User: How can a small protein grip a surface where greasy patches lie among charged side chains? The target is holo-[acyl-carrier-protein] synthase from Deinococcus deserti, and the binder is a 63-residue minibinder.

Target sequence: MIVAVGHDLIEIERIRRMLLREGPRAQKLFAPCELEYAARLSDPTPSLAARFAAKEAFQKVWPRPHGWRDVWVERERTPDGPFPFTPPVLGFTETIAEEMRERGWVAHLTLTHTKEHASAVVVLEER

Starting binder: GNRARVRVHLLARDRATGEVLPVRTVEEIVDDTPDAIYMAKVLAQGSVADSEQLLAVRVEVDR

Folding the sequences together gives this model.
Amino acid sequence: MIVAVGHDLIEIERIRRMLLREGPRAQKLFAPCELEYAARLSDPTPSLAARFAAKEAFQKVWPRPHGWRDVWVERERTPDGPFPFTPPVLGFTETIAEEMRERGWVAHLTLTHTKEHASAVVVLEER
Amino acid sequence: GNRARVRVHLLARDRATGEVLPVRTVEEIVDDTPDAIYMAKVLAQGSVADSEQLLAVRVEVDR
Repeated sequence: MIVAVGHDLIEIERIRRMLLREGPRAQKLFAPCELEYAARLSDPTPSLAARFAAKEAFQKVWPRPHGWRDVWVERERTPDGPFPFTPPVLGFTETIAEEMRERGWVAHLTLTHTKEHASAVVVLEER
Repeated sequence: GNRARVRVHLLARDRATGEVLPVRTVEEIVDDTPDAIYMAKVLAQGSVADSEQLLAVRVEVDR
């Protein structure tokens, strides 16, 4: 059963300007794994914008306040598989993860970006 | 001019002890636009430590 759907669309240049203007303050919006993944790219900003959109989309489905680093996007390395990484998934602090288990909720994520925009959709499902 | 004082009040709990901490306020002066005010809120929320669980956020704007 679908509990909620959240969507966010953001201009990549808005995130680029934020990162330039705010420096370390803006970097604190992201989990270490998100910053590490983006740093591998020649231009990290589209990836960070998509992750910002994912956090915004999750905020729209989750019924209580949480910190910006309480939800993050992660990919697992798959050295033995046909692809180097899994598709992106949401990670959570134990507080959120425990509540999801208690409620029987799972979150689904998809991300995309163009040269100008990044987008995320989060679907909260009760199993 | 076209500036606003934004105060973001953050209520959080220490994750290890369960103690609700005193409200902390992050204050800054930004352009008086919806985007700048929203970004001030977001950046203030980013200051919440990993050891803390955010419980509530309140934003006050003086123009």

Advisor: It has to cover the nonpolar patches while giving polar groups partners to replace the water they lose. The site spans helices and loops, with methionine, leucine and aromatic residues among arginines and carboxylates. Every structure and binding outcome here is computed, and none has been measured. Each variant carries one binder mutation and is compared with the parent, the best design so far.

User: Binder Glu28, in the second strand, forms a salt bridge with target Arg25. What happens with Glu28 to Asp?

Advisor: The mutation is predicted to be tolerated. Aspartate keeps the salt bridge, so the pairing apparently accommodates a shorter side chain. The parent stays as it is.

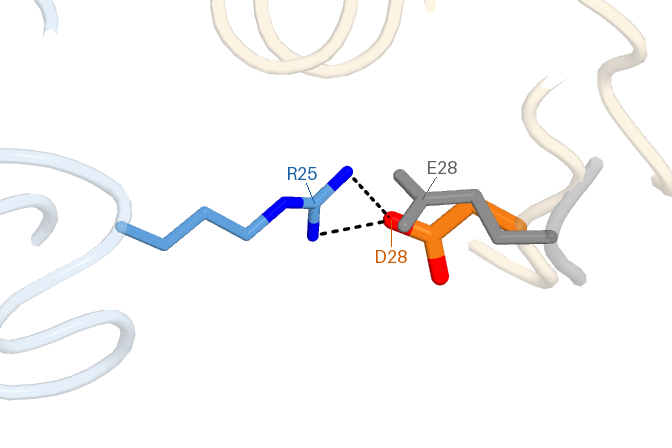
Glu28 to Asp beside target Arg25, with the old side chain gray, the new one orange and target residues blue. These views use one predicted model apiece and draw its polar contacts as dashes; the discussion ignores those that don't recur across predictions.

User: Ala4, in the first strand, has no consistent contact with the target. What about Ala4 to Val?

Advisor: Predicted binding is unchanged. Valine generally suits strands, but it makes no lasting contact either, and it is not kept.

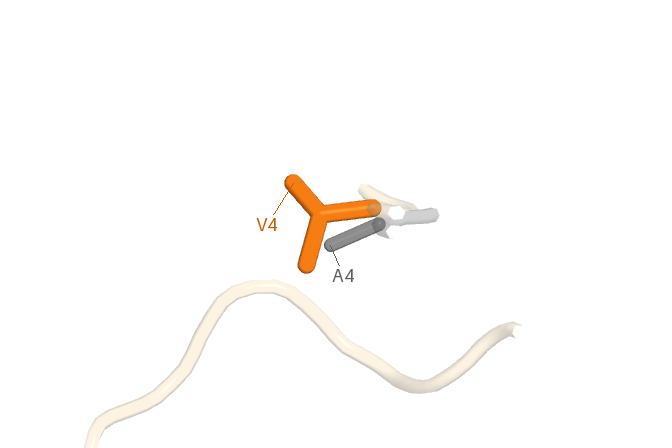
Ala4 to Val, with no target residue close enough to draw.

User: Ala56, in the third strand, only grazes target Pro65. How does Ala56 to Met fare?

Advisor: Predicted affinity stays about level. Methionine also just brushes the proline, so its extra length seems to find little to cover. Alanine stays.

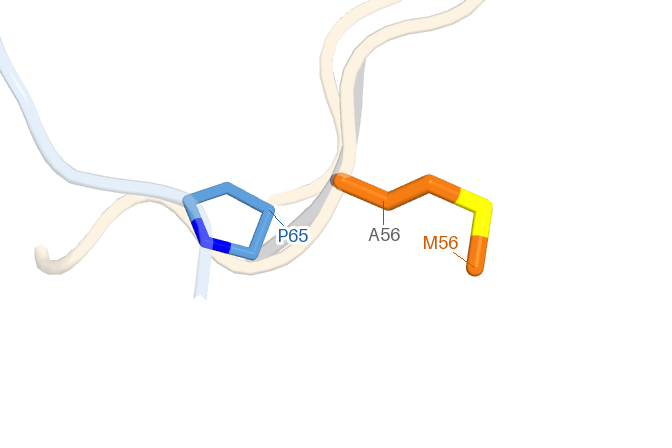
Ala56 to Met near target Pro65.

User: Arg15, in a binder loop, makes a salt bridge with target Asp70 and a hydrogen bond to target Thr95. And Arg15 to Met?

Advisor: This variant is expected to be a weaker binder and is dropped. Methionine loses both interactions and hardly reaches the threonine. It is long like arginine, but lacks the charge and hydrogen-bond donors that this polar patch probably needs.

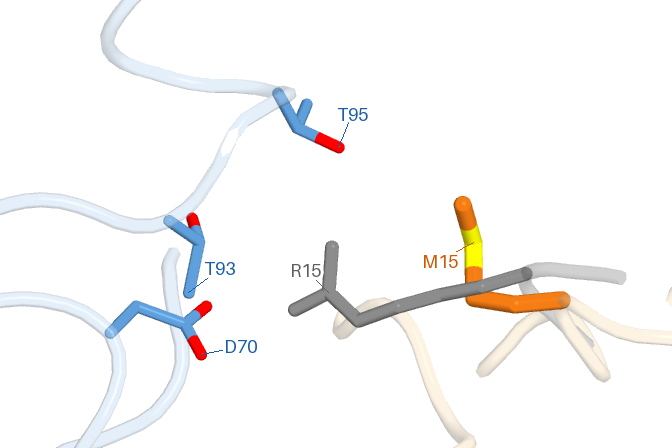
Arg15 to Met with target Asp70, Thr93 and Thr95.

User: Leu43, in the binder's helix, rests against target Glu22, Arg25, Ala26 and Leu29. What does Leu43 to Tyr do?

Advisor: It is predicted to be tolerated. Tyrosine keeps those contacts and reaches target Met18, while binder Gln53 settles against target Thr95. There appears to be room for a ring, but the added contact brings no clear gain, so leucine remains.

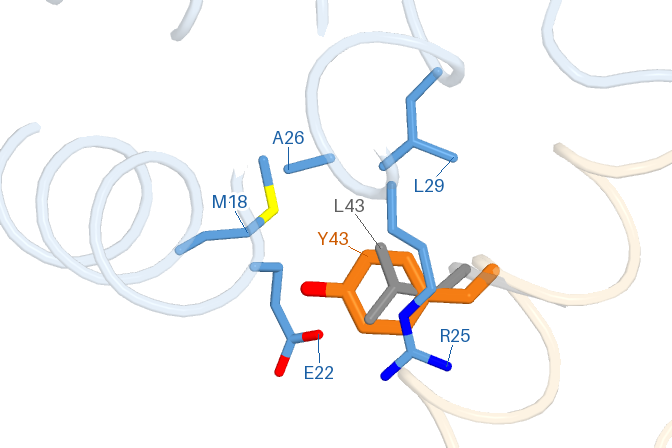
Leu43 to Tyr among target Met18, Glu22, Arg25, Ala26 and Leu29.

User: Gln45, in the same helix, lies against target Trp68. What about Gln45 to Glu?

Advisor: Predicted affinity increases, and this variant becomes the parent. Glutamate still lies against the tryptophan and now also forms a hydrogen bond with it. A carboxylate is a good acceptor, and adding that bond without giving up the packing plausibly explains the gain.

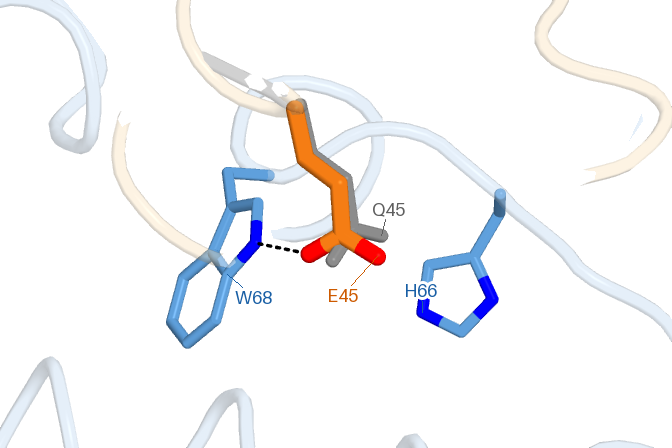
Gln45 to Glu with target His66 and Trp68.

User: Ala12, in the first strand, makes no lasting target contact. How does Ala12 to Val compare?

Advisor: Predicted binding is essentially the same. Valine does not engage the target either, and the parent keeps alanine.

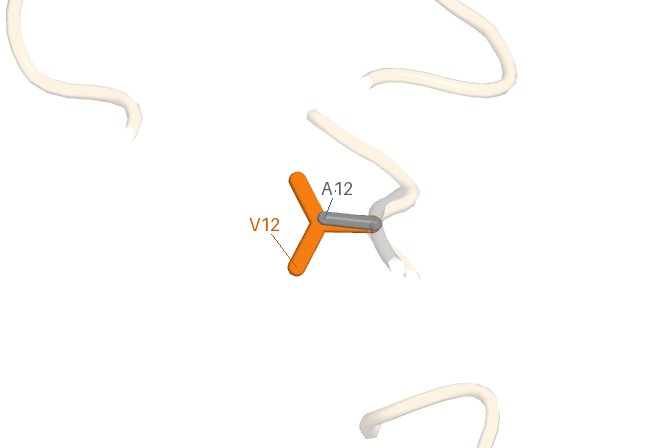
Ala12 to Val, with no target residue within drawing range.

User: Ala44, in the helix, makes only glancing contact with target Arg25. What follows from Ala44 to Ser?

Advisor: It is predicted to be severely damaging and is discarded. No reliable binding pose emerges, so contacts cannot explain the loss. Serine is more polar and favors helices less than alanine, so it may unsettle the helix or its packing within the binder.

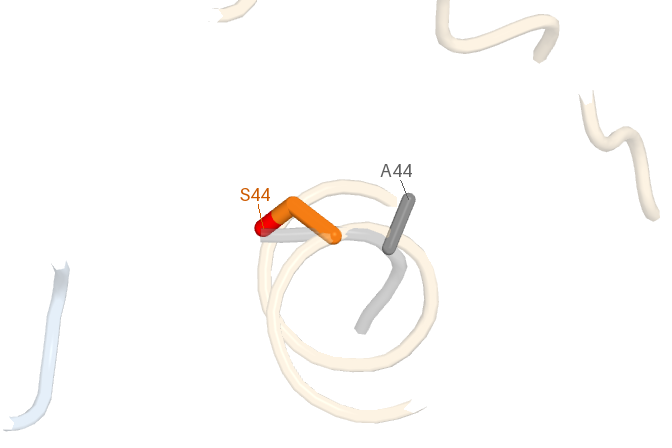
Ala44 to Ser, with no target residue near enough to show.

User: Met39, also in the helix, sits against target Met18. What about Met39 to Thr?

Advisor: The variant is predicted to bind about as well as the parent and is not adopted. Threonine still meets the target methionine, which suggests that a short side chain is enough here.

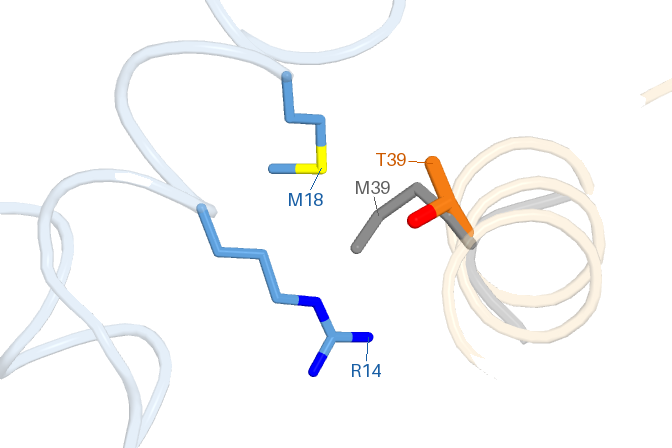
Met39 to Thr with target Arg14 and Met18.

User: Gly46, in the helix, forms a backbone hydrogen bond with target Arg69. What happens with Gly46 to Pro?

Advisor: Predicted binding is greatly reduced, so glycine stays. Proline presses against target Lys28 and Leu29, and binder Leu43 picks up contact with that leucine too. However, the backbone bonds to target Arg69 from binder positions 46 and 48 both disappear. The rigid ring probably prevents the backbone shape they require.

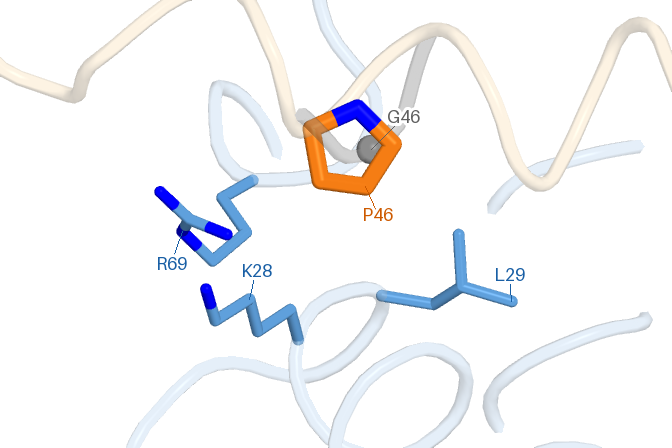
Gly46 to Pro with target Lys28, Leu29 and Arg69.

User: Tyr38, in the helix, hydrogen-bonds to target Glu56. And Tyr38 to Gln?

Advisor: This one is predicted to bind worse and is set aside. Glutamine bonds to both target Glu56 and Arg14, and binder Asp35 gains contact with that arginine. The contacts alone do not explain the decline. The rigid aromatic ring may fill the space or position its hydrogen bond better than a flexible amide can.

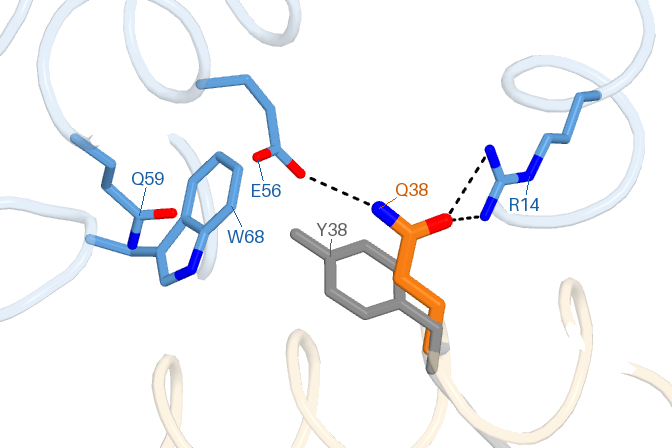
Tyr38 to Gln with target Arg14, Glu56, Gln59 and Trp68.

User: Asp35, early in the helix, just brushes target Arg14. How does Asp35 to Tyr fare?

Advisor: Predicted affinity decreases sharply, and aspartate is retained. Tyrosine does lie against the arginine, so a lack of contact is not the explanation. The mutation removes a negative charge that may complement the arginine and stabilize the positive amino-terminal end of the binder's helix.

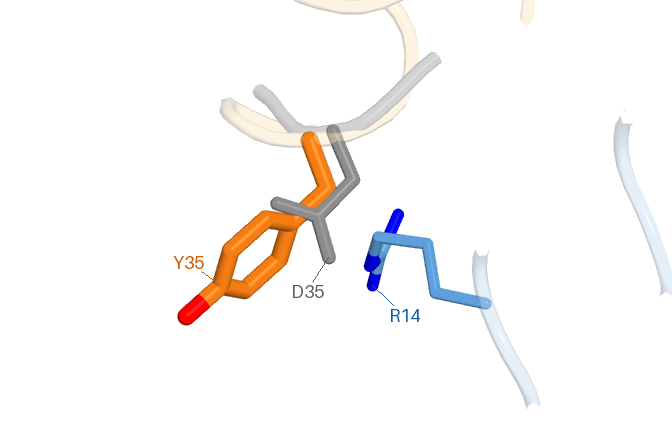
Asp35 to Tyr beside target Arg14.

User: The parent's Glu45 both touches and hydrogen-bonds to target Trp68. What about Glu45 to Lys?

Advisor: The charge reversal is predicted to be tolerated, and glutamate stays. Lysine bonds to target Gln59 and the backbone of target His66, and lies along target Gly67 and Trp68. Binder Val42 gains a backbone bond to that tryptophan, while binder Leu54 loses contact with the glycine. Since glutamate and lysine both form hydrogen bonds that the original glutamine does not, finding a polar partner seems to matter more than the sign of the charge.

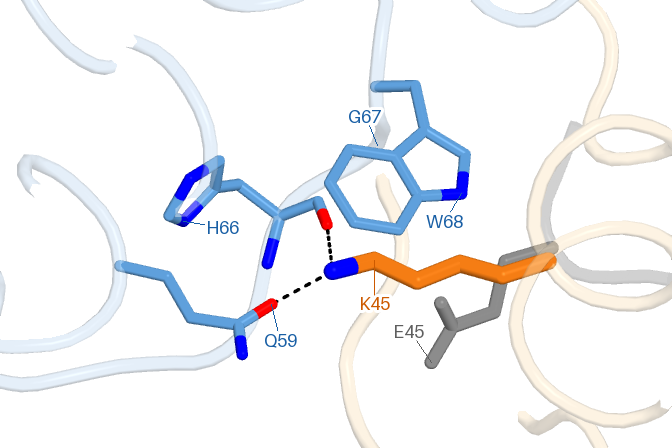
Glu45 to Lys with target Gln59, His66, Gly67 and Trp68.

User: Ala49, in the loop after the helix, skims target Arg69. What does Ala49 to Glu do?

Advisor: Predicted binding is unchanged, and alanine remains. Glutamate also only skims the arginine and forms no salt bridge. An opposite charge nearby apparently adds little unless the geometry lets the groups pair.

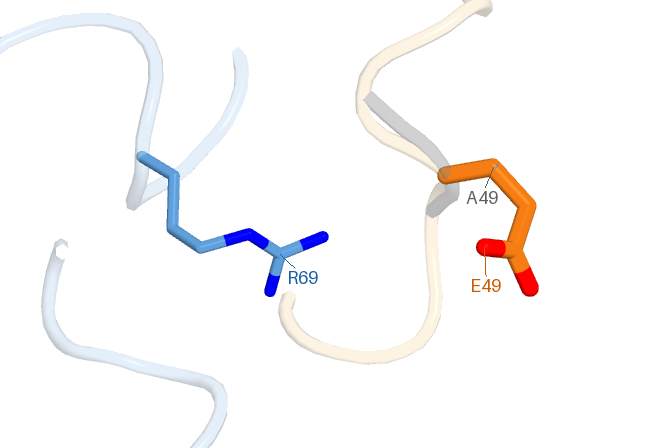
Ala49 to Glu near target Arg69.

User: In the parent, Glu28 pairs with target Arg25 and sits close to the like charge of target Glu22. What about Glu28 to Trp?

Advisor: The variant is expected to be a weaker binder and is not kept. It docks differently, with the tryptophan against target Lys55, Gln59, His66, Gly67 and Trp68. Aspartate preserves the salt bridge and tryptophan cannot, so that bridge may help set the binder's orientation, though the bulky ring could also favor the shift.

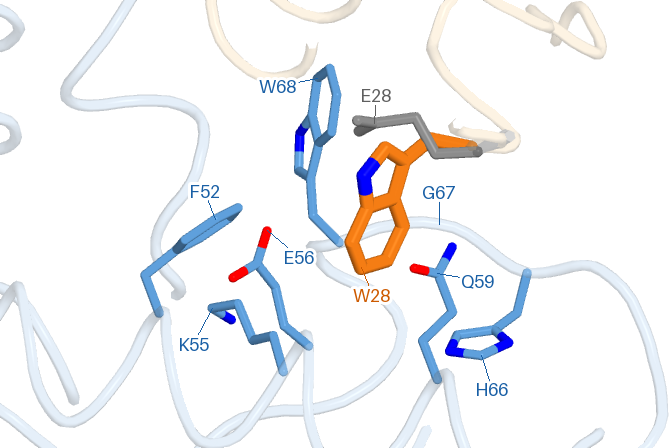
Glu28 to Trp, with the parent overlaid on the variant's pose and target Phe52, Lys55, Glu56, Gln59, His66, Gly67 and Trp68 drawn.

User: Leu55, in the third strand, lightly touches target Pro65. And Leu55 to Ala?

Advisor: Predicted affinity holds roughly steady. Alanine keeps the faint contact, although binder Glu45 no longer packs against target Trp68. The leucine's bulk seems to contribute little, but with no gain the parent is unchanged.

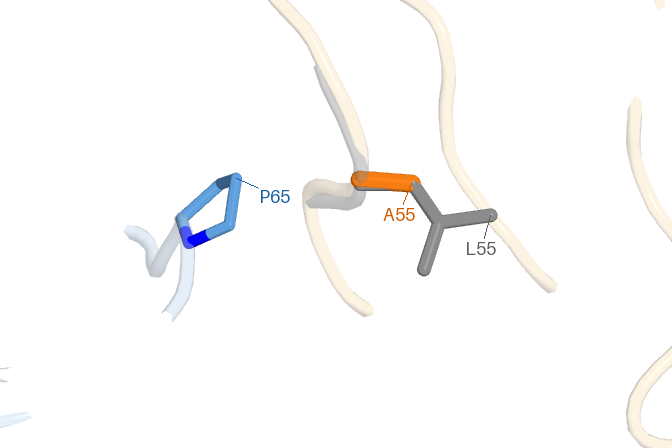
Leu55 to Ala near target Pro65.

User: Asp50, in the loop after the helix, forms a salt bridge with target Arg69. What happens with Asp50 to Arg?

Advisor: It is predicted to bind far worse and is rejected. The new arginine lies against the target's, the salt bridge is gone, and binder Glu45 loses its packing on target Trp68. Replacing an attractive pair with like charges is the likely cause.

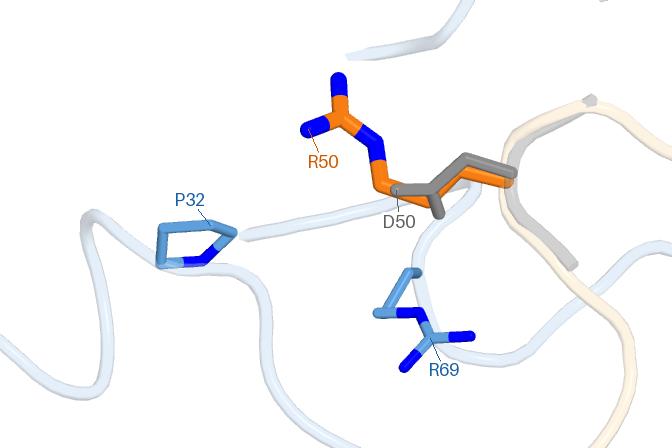
Asp50 to Arg with target Pro32 and Arg69.

User: Asp62, in the third strand, has no consistent target contact. What about Asp62 to Thr?

Advisor: The mutation is predicted to be advantageous, and this variant becomes the parent. Threonine makes no lasting target contact either, so the interface offers no explanation. It favors strands more than aspartate does and may steady the binder's fold.

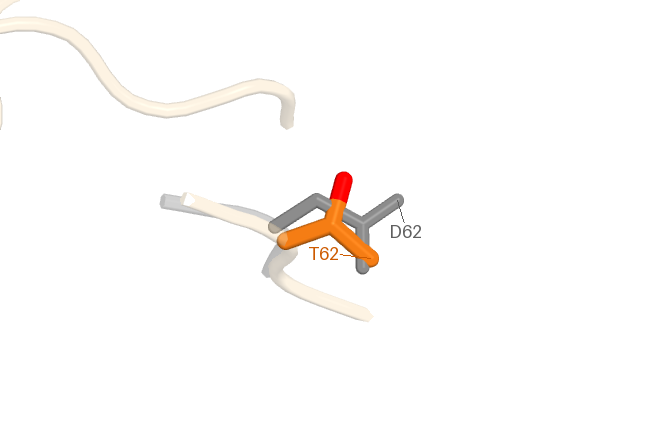
Asp62 to Thr, with no target residue close enough to appear.

User: Which design comes out best overall?

Advisor: The one carrying Gln45 to Glu and Asp62 to Thr. It is predicted to bind far better than the starting design, and its interface is modelled with confidence.

Final binder: GNRARVRVHLLARDRATGEVLPVRTVEEIVDDTPDAIYMAKVLAEGSVADSEQLLAVRVEVTR

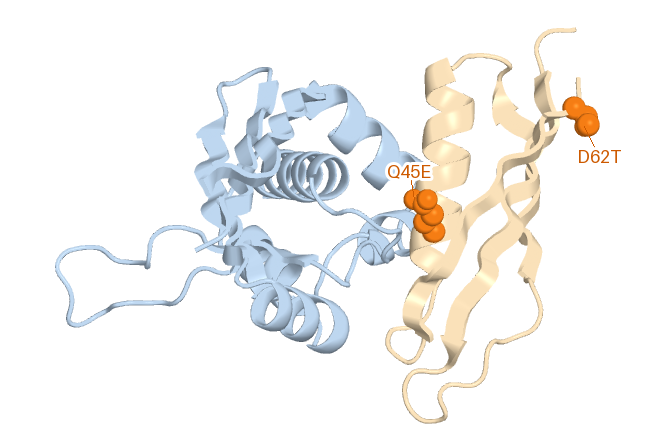
The whole final complex, with the target pale blue, the binder pale orange and the side chains that differ from the start as orange spheres.

User: So what does this target want from a binder?

Advisor: The predictions favor a helix with a nonpolar face, surrounded by well-placed polar contacts. Binder Val42 covers target Leu29, Phe52 and Trp68, and binder Leu54 rests on target His66 and Gly67, though neither is varied here. Alongside them, position 39 accepts methionine or threonine, and position 43 leucine or tyrosine.

For the polar contacts, they favor binder Arg15 for target Asp70 and Thr95, an acidic residue at 28 for target Arg25, and binder Tyr38 for target Glu56. Position 45 suits a hydrogen-bonding glutamate or lysine beside target Trp68. Target Arg69 is held by binder Asp50 and the backbones of Gly46 and Val48. Binder Asp35, Ala44 and Thr62 are also preferred, despite little or no target contact.

They disfavor breaking the salt bridges, placing a positive charge at 50 or proline at 46, and introducing tyrosine at 35, glutamine at 38 or serine at 44. Extra contacts alone do not reliably improve predicted binding.